A leucine on a helix of the target, a cytoplasmic protein from Gammaproteobacteria, lies at the centre of this binding site. Methionines and an alanine extend the nonpolar surface around it, charged side chains line its edges, and a strand-loop-strand segment runs alongside.

Target sequence: MNQENEAATPEFDKSDLYREDSFTDRKVGSIRQMTPVTETGDRDDARPMIFMGATQVMTGAGPVPLNFEIPGETLGAAVDNFGGCAEQAVEEMAAKLEEMRREQASSIVIPGQGNSGGSGLLSV

Starting binder, a 92-residue minibinder: SRISEEELYRRLDELPERYNFFPMYVLGGENELLLVFPREDSKLSDEEIRRLYREALGEYSVQIMVIRVKDEEDKERQIDEILRELREILSR

A model of the two together, with the target as the first chain:
Amino acid sequence: MNQENEAATPEFDKSDLYREDSFTDRKVGSIRQMTPVTETGDRDDARPMIFMGATQVMTGAGPVPLNFEIPGETLGAAVDNFGGCAEQAVEEMAAKLEEMRREQASSIVIPGQGNSGGSGLLSV
Amino acid sequence: SRISEEELYRRLDELPERYNFFPMYVLGGENELLLVFPREDSKLSDEEIRRLYREALGEYSVQIMVIRVKDEEDKERQIDEILRELREILSR
């Protein structure tokens, strides 16, 4: 047994396994359904379903990709919530972009003010 | 991830300097997005640029958006346009 090799080797977390299914309506985007499973692949009813939405917003500069978690216990509920979550993701993206622009316009770096977003140097 | 965030940022910062791109925007959080601003006359294709950044990112899952710009004023105009378009969707 090689103990150092185990520490350097990536390992799956058996307690955090999911089966992933991808769904699309071929119009607005896709939903990835992550079904919690045990290490034998059976449904793990103790953990909630996770839904991840994906879409893109077309702009003159090209597509802006959006990825967001969607609340819901079923695919149908996730589909119903998709649009509202997508709109929230757009708002968050616009806010992040504005923050990055403001940071780039500033010539002063203020230590201890927490991260305010990146400017294209070491500010993530 | 196999590399530290410190090493990652060092790798990412080398690319604009090496290829004479404008400074990139790194948008952290749940929708991590990298905006890369090559010069309009760059000899590298968009696909080649995406490959360079994907290699630097390694196992980090970050989407890459390539926006070619002529100069700093053009960069600002394109960012203004993107923001305007995003906010238009919200006002529907």

The central leucine is target Leu97. The binder lays its third helix beside it, presenting Ile79, Ile82, Leu83 and Leu86 to the target helix, while Tyr25 and Leu27 approach from the binder's first strand. All structures and effects described here are computed, with nothing measured in a laboratory. Each step makes one swap in the template, the best design up to that point.

## Step 1: Arg87

There is reason to expect that p.Arg87Lys makes binding neither stronger nor weaker. Arginine on the binder's third helix forms a salt bridge with target Glu98, and lysine preserves it. Either positive side chain appears to serve, and the template keeps arginine.

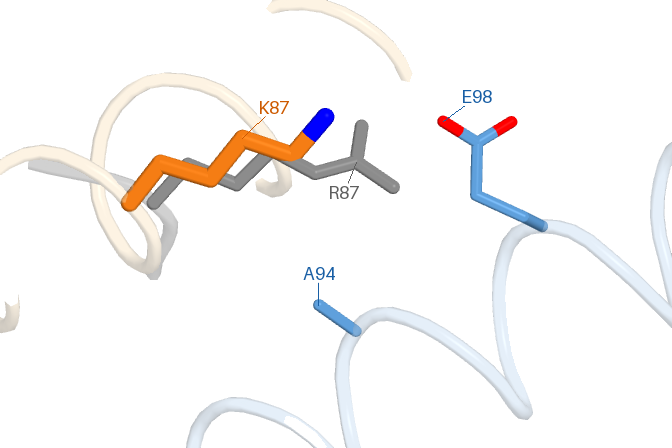
The p.Arg87Lys swap, with the old side chain in gray, the new one in orange, and target Ala94 and Glu98 in blue. Only one of the repeated predictions is pictured each time, with dashes for its possible hydrogen bonds; the text goes by what most predictions agree on, which may be fewer bonds.

## Step 2: Phe22

With p.Phe22Tyr, the binder is predicted to bind more strongly than the template. Neither ring makes a lasting contact with the target from this loop. The pose shifts and binder Val26 comes against target Leu121, so the added hydroxyl may act indirectly, although the contacts do not show how. Tyr22 is carried forward.

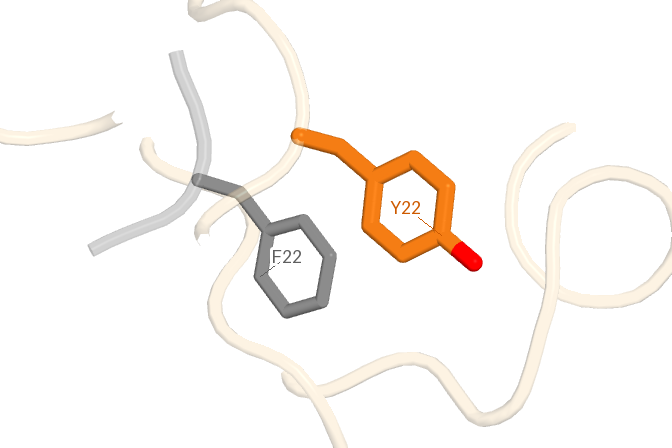
The p.Phe22Tyr swap, with no target residue near enough to be drawn.

## Step 3: Glu30

In the p.Glu30Arg variant, the modelled bond with the target is weaker than in the template. The loop glutamate only grazes target Asn67, Phe68 and Lys96. Arginine is equally peripheral, exchanging Lys96 for Gln88 and Glu92. Elsewhere, binder Met65 leaves target Gly62 and binder Leu86 reaches target Val57. Reversing a charge near Lys96 may be unfavorable, but such faint contacts settle little. Glu30 stays.

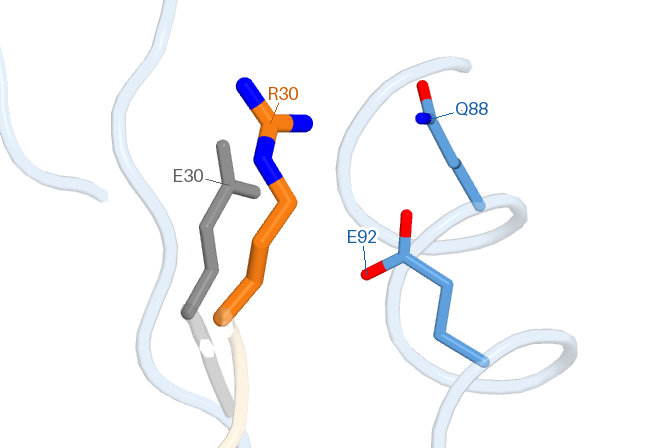
The p.Glu30Arg swap near target Gln88 and Glu92, with the old binder laid onto the new pose.

## Step 4: Leu83

The p.Leu83Tyr swap leaves the binder's predicted hold looser than the template's. Leucine on the third helix rests against target Ala94, Leu97 and Glu98. Tyrosine loses Leu97, and the salt bridge from binder Arg87 to Glu98 also disappears. The flat ring probably fits this surface less well than a branched aliphatic chain, and new contacts elsewhere do not appear to compensate. The swap is dropped.

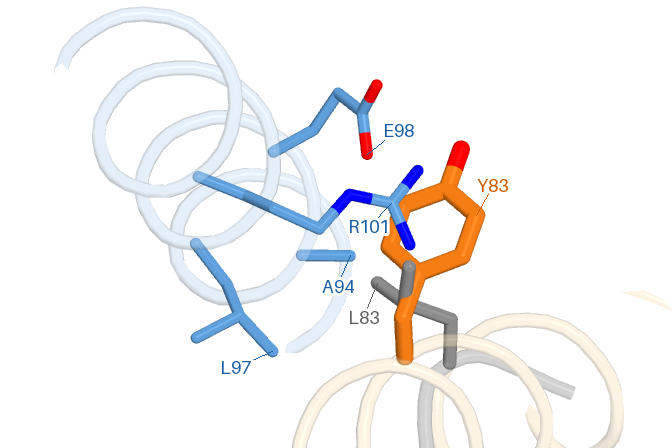
The p.Leu83Tyr swap beside target Ala94, Leu97, Glu98 and Arg101.

## Step 5: Leu86

There is reason to expect that p.Leu86Tyr makes binding much weaker. Leucine, a turn further along the binder helix, meets target Val90 and Ala94. Tyrosine also reaches Val57 and Met93, but the pose moves, and binder Met65 and Ile82 lose target Gly62 and Ala61, respectively. The larger ring plausibly wedges the binder away from the target loop. The template retains Leu86.

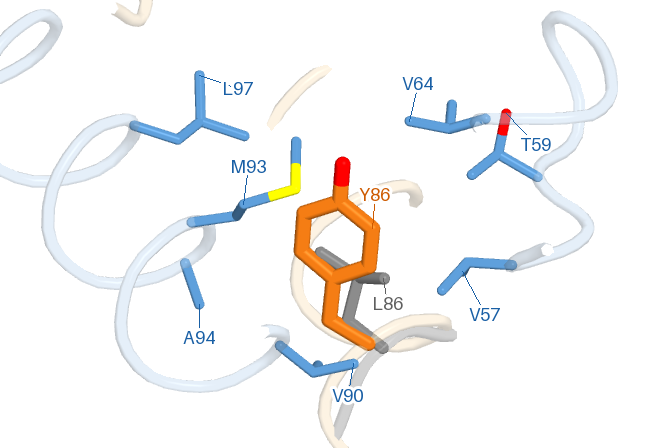
The p.Leu86Tyr swap among target residues including Val57, Val90, Met93 and Ala94.

## Step 6: Leu27

With p.Leu27Pro, the binder is computed to bind about as strongly as the template. Proline in the first strand keeps target Lys96 and Met100 but gives up Leu97. As the pose shifts, binder Tyr25 loses much of its packing, while binder Met24 meets target Met100 and Arg101, and the backbone of binder Pro23 hydrogen-bonds to target Gln104. These gains may offset the losses. The swap is not adopted.

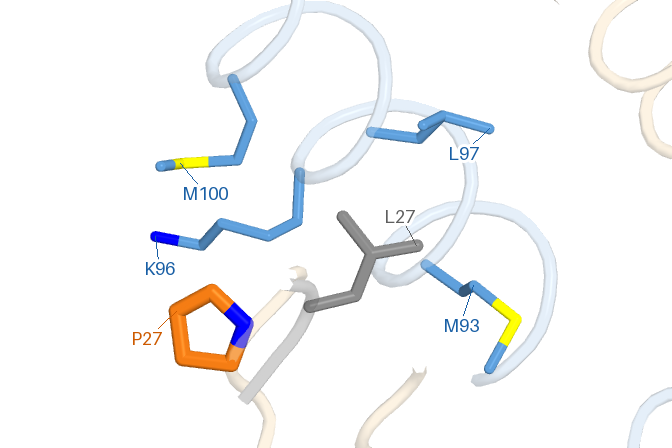
The p.Leu27Pro swap facing target Met93, Lys96, Leu97 and Met100.

## Step 7: Lys75

In the p.Lys75Glu variant, the predicted association is weaker than in the template. Both side chains merely brush target Gln104 from the third helix. The binder repositions, losing hydrogen bonds from its Gly28 and Asn31 to target Lys96 and Asn67, though its Tyr25 gains one to Gln104. The local contacts do not explain the decline. Lys75 remains.

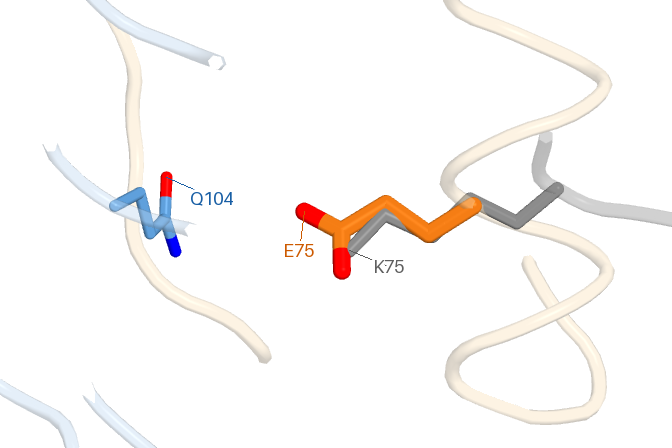
The p.Lys75Glu swap next to target Gln104.

## Step 8: Tyr60

The p.Tyr60Arg swap leaves the modelled hold on the target about as it was. Neither residue engages the target steadily from this binder loop, which may explain the tolerance. The pose changes and some contacts lapse, including that of binder Leu27 with target Met100, without evident cost. The template is unchanged.

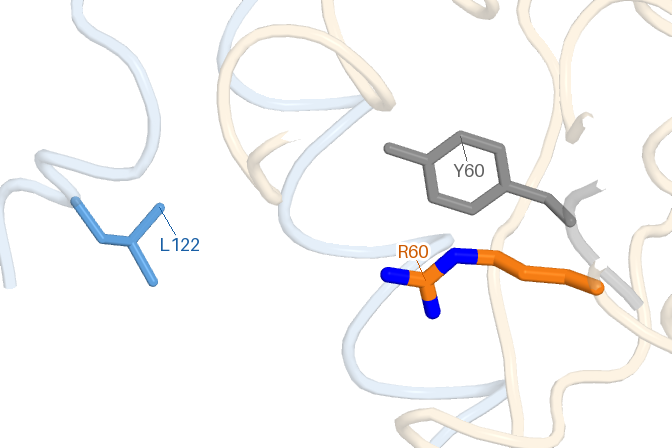
The p.Tyr60Arg swap with target Leu122.

## Step 9: Ile82

There is reason to expect that p.Ile82Lys weakens binding greatly. Isoleucine on the third helix spans Ala61 in the target loop and Leu97 in the target helix. Lysine touches Thr59 and Ala61 but not Leu97, and binder Met65 and Ile67 lose contacts with the same loop. The likely cause is a charge with no partner in a nonpolar seam. Ile82 is kept.

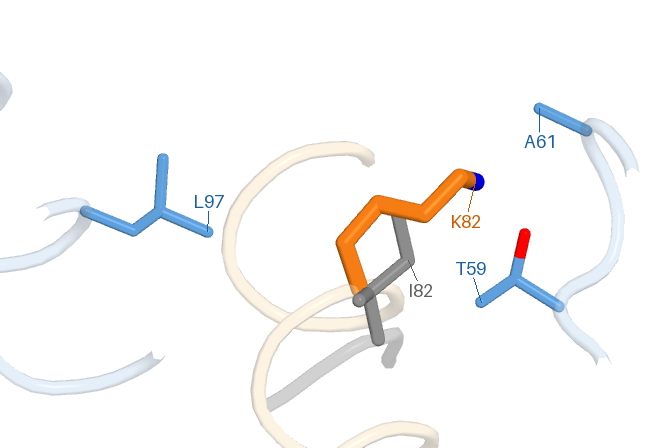
The p.Ile82Lys swap beside target Thr59, Ala61 and Leu97.

## Step 10: Tyr25

With p.Tyr25Gln, the binder is predicted to bind far more weakly than the template. The tyrosine on the first strand lies across target Leu97, Met100, Arg101 and Gln104. Glutamine keeps Leu97 and hydrogen-bonds to Gln104, but the pose shifts and binder Leu27 parts from target Lys96 and Met100. A hydrogen bond seems a poor substitute for the ring's broad surface. Tyr25 stays.

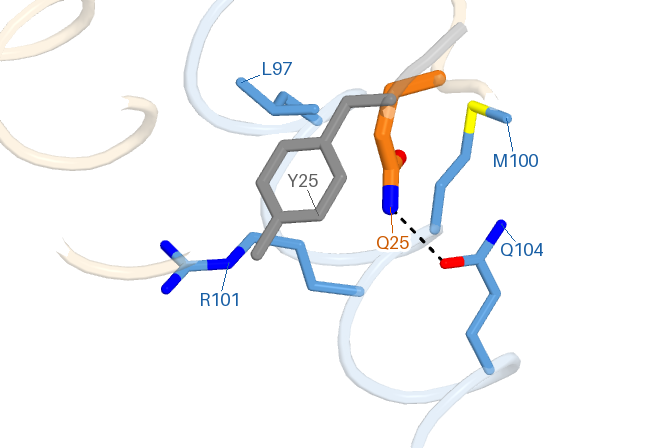
The p.Tyr25Gln swap against target Leu97, Met100, Arg101 and Gln104.

## Step 11: Leu57

In the p.Leu57Gln variant, the computed bond is about as strong as in the template. This position on the binder's second helix has no persistent target contact before or after. The pose shifts, and among the contacts lost is that of binder Val26 with target Leu121, suggesting that this contact alone does not explain step 2. The swap is not carried forward.

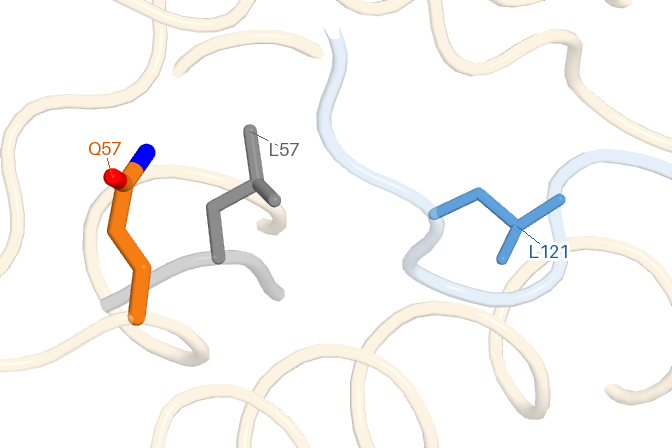
The p.Leu57Gln swap with target Leu121.

## Step 12: Leu90

The p.Leu90Ala swap leaves the binder's predicted hold tighter than the template's. Near the end of the third helix, leucine contacts target Glu87, Val90 and Glu91. Alanine gives up Glu87, while neighboring binder Ile89 gains target Val90. A smaller side chain may let the helix settle and keep nonpolar bulk away from the glutamates. The backbone hydrogen bond from binder Gly28 to target Lys96 is lost in the process. Ala90 joins Tyr22 in the template.

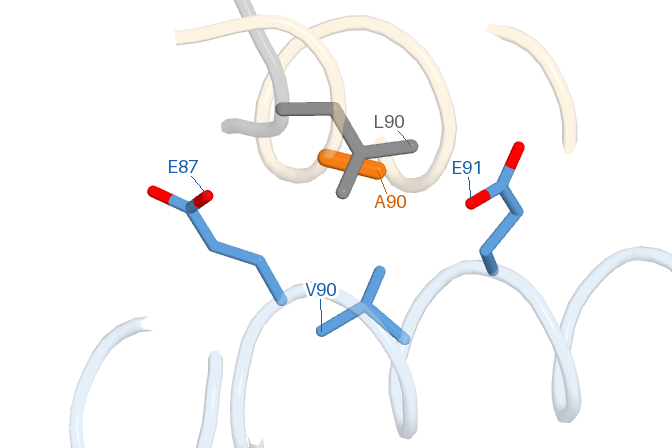
The p.Leu90Ala swap near target Glu87, Val90 and Glu91.

## Step 13: Leu83 again

There is reason to expect that p.Leu83His makes binding much weaker. Histidine touches the same target residues as leucine: Ala94, Leu97 and Glu98. Elsewhere, binder Met24, Tyr25 and Leu27 lose contacts, and binder Glu30 approaches the like charge of target Glu92. Taken with the tyrosine variant, this suggests that a ring bearing polar atoms suits the patch poorly, even when it reaches the same neighbors. Leu83 remains.

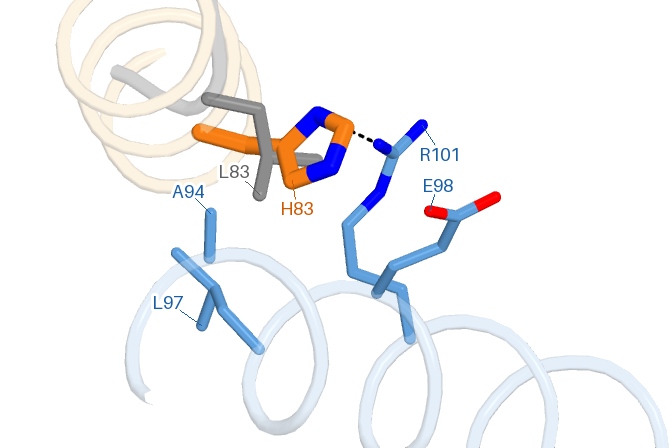
The p.Leu83His swap beside target Ala94, Leu97, Glu98 and Arg101.

## Step 14: Gly28

With p.Gly28Ala, the binder is expected to bind more weakly than the template. The loop glycine only skims target Met93. Alanine restores the backbone hydrogen bond to target Lys96 and touches Gly120, but binder Leu27 loses Met93. The methyl group may restrict the loop at the expense of the adjacent packing. The template keeps glycine.

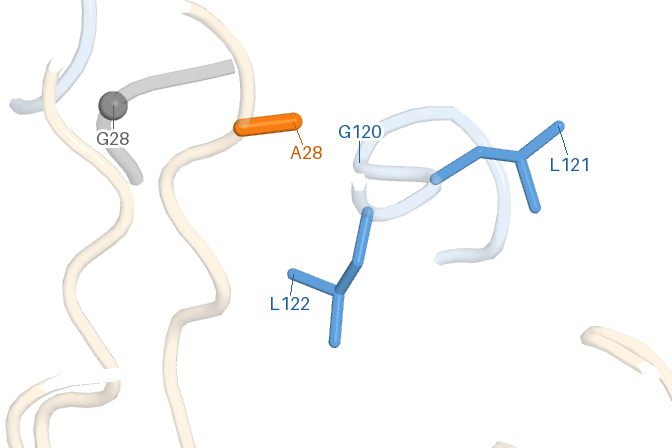
The p.Gly28Ala swap near target Gly120, Leu121 and Leu122, with the old binder laid onto the new pose.

## Step 15: Ile89

In the p.Ile89Leu variant, the modelled bond is weaker than in the template. Isoleucine on the third helix touches both Val57 on a target strand and Val90 on the target helix, whereas leucine reaches only Val57. Because the side chains are isomers, the position of the branch probably makes the difference. Ile89 is retained.

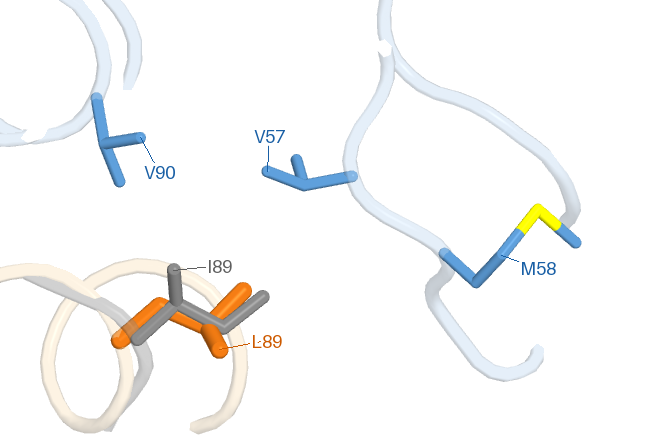
The p.Ile89Leu swap beside target Val57, Met58 and Val90.

## Step 16: Glu17

The p.Glu17Arg swap leaves the predicted hold essentially as it was. Neither side chain makes a stable target contact from the binder's first helix, so the charge here seems to matter little. The template keeps Glu17.

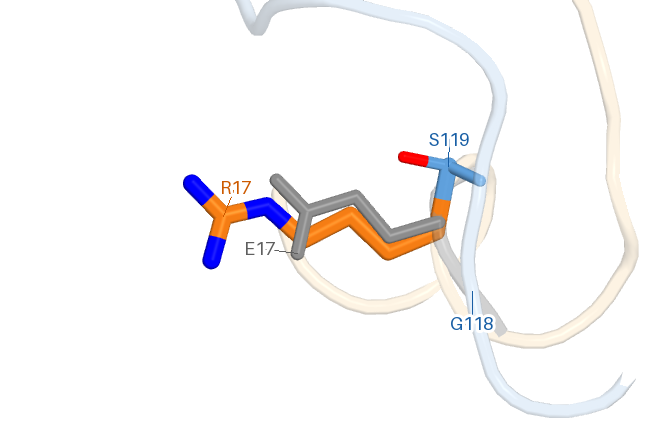
The p.Glu17Arg swap near target Gly118 and Ser119, with the old binder laid onto the new pose.

## The resulting design

The best design carries p.Phe22Tyr/p.Leu90Ala. It is predicted to bind far more strongly than the starting binder, and its interface is modelled with confidence.

Final sequence: SRISEEELYRRLDELPERYNFYPMYVLGGENELLLVFPREDSKLSDEEIRRLYREALGEYSVQIMVIRVKDEEDKERQIDEILRELREIASR

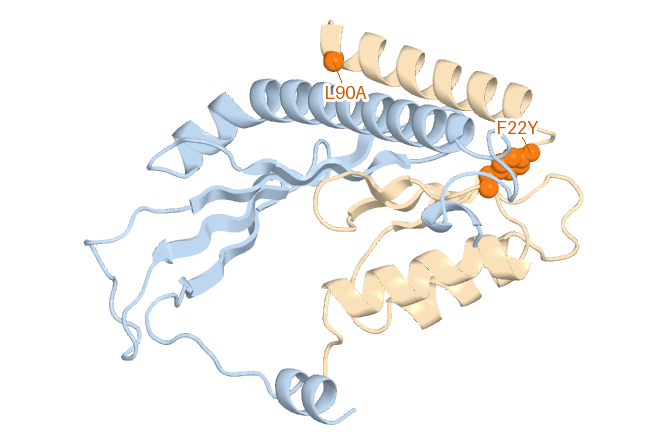
The final complex, with the target in pale blue, the binder in pale orange and the side chains that differ from the start as orange spheres.

## What the target wants

The predictions favor a closely fitted nonpolar face around target Leu97. On the binder, this means a broad aromatic ring at position 25 and branched aliphatic side chains along the third helix: isoleucine at 82 to link the target's loop and helix, leucines at 83 and 86, and isoleucine at 89 to reach target Val57 and Val90. Alanine is preferred to leucine at binder position 90, glycine to alanine at 28, and, for less clear reasons, tyrosine to phenylalanine at 22.

At the rim, binder Glu76 and Asp80 form modelled salt bridges with target Arg101, although no swap tests them. Binder positions 17, 57 and 60 tolerate the changes tried, as do 27 and 87.

The predictions disfavor rings at binder positions 83 and 86, a positive charge at 82, loss of the ring at 25, and charge reversals at 30 and 75. Preserving the shape of the nonpolar face appears to count for more than adding a contact or a hydrogen bond.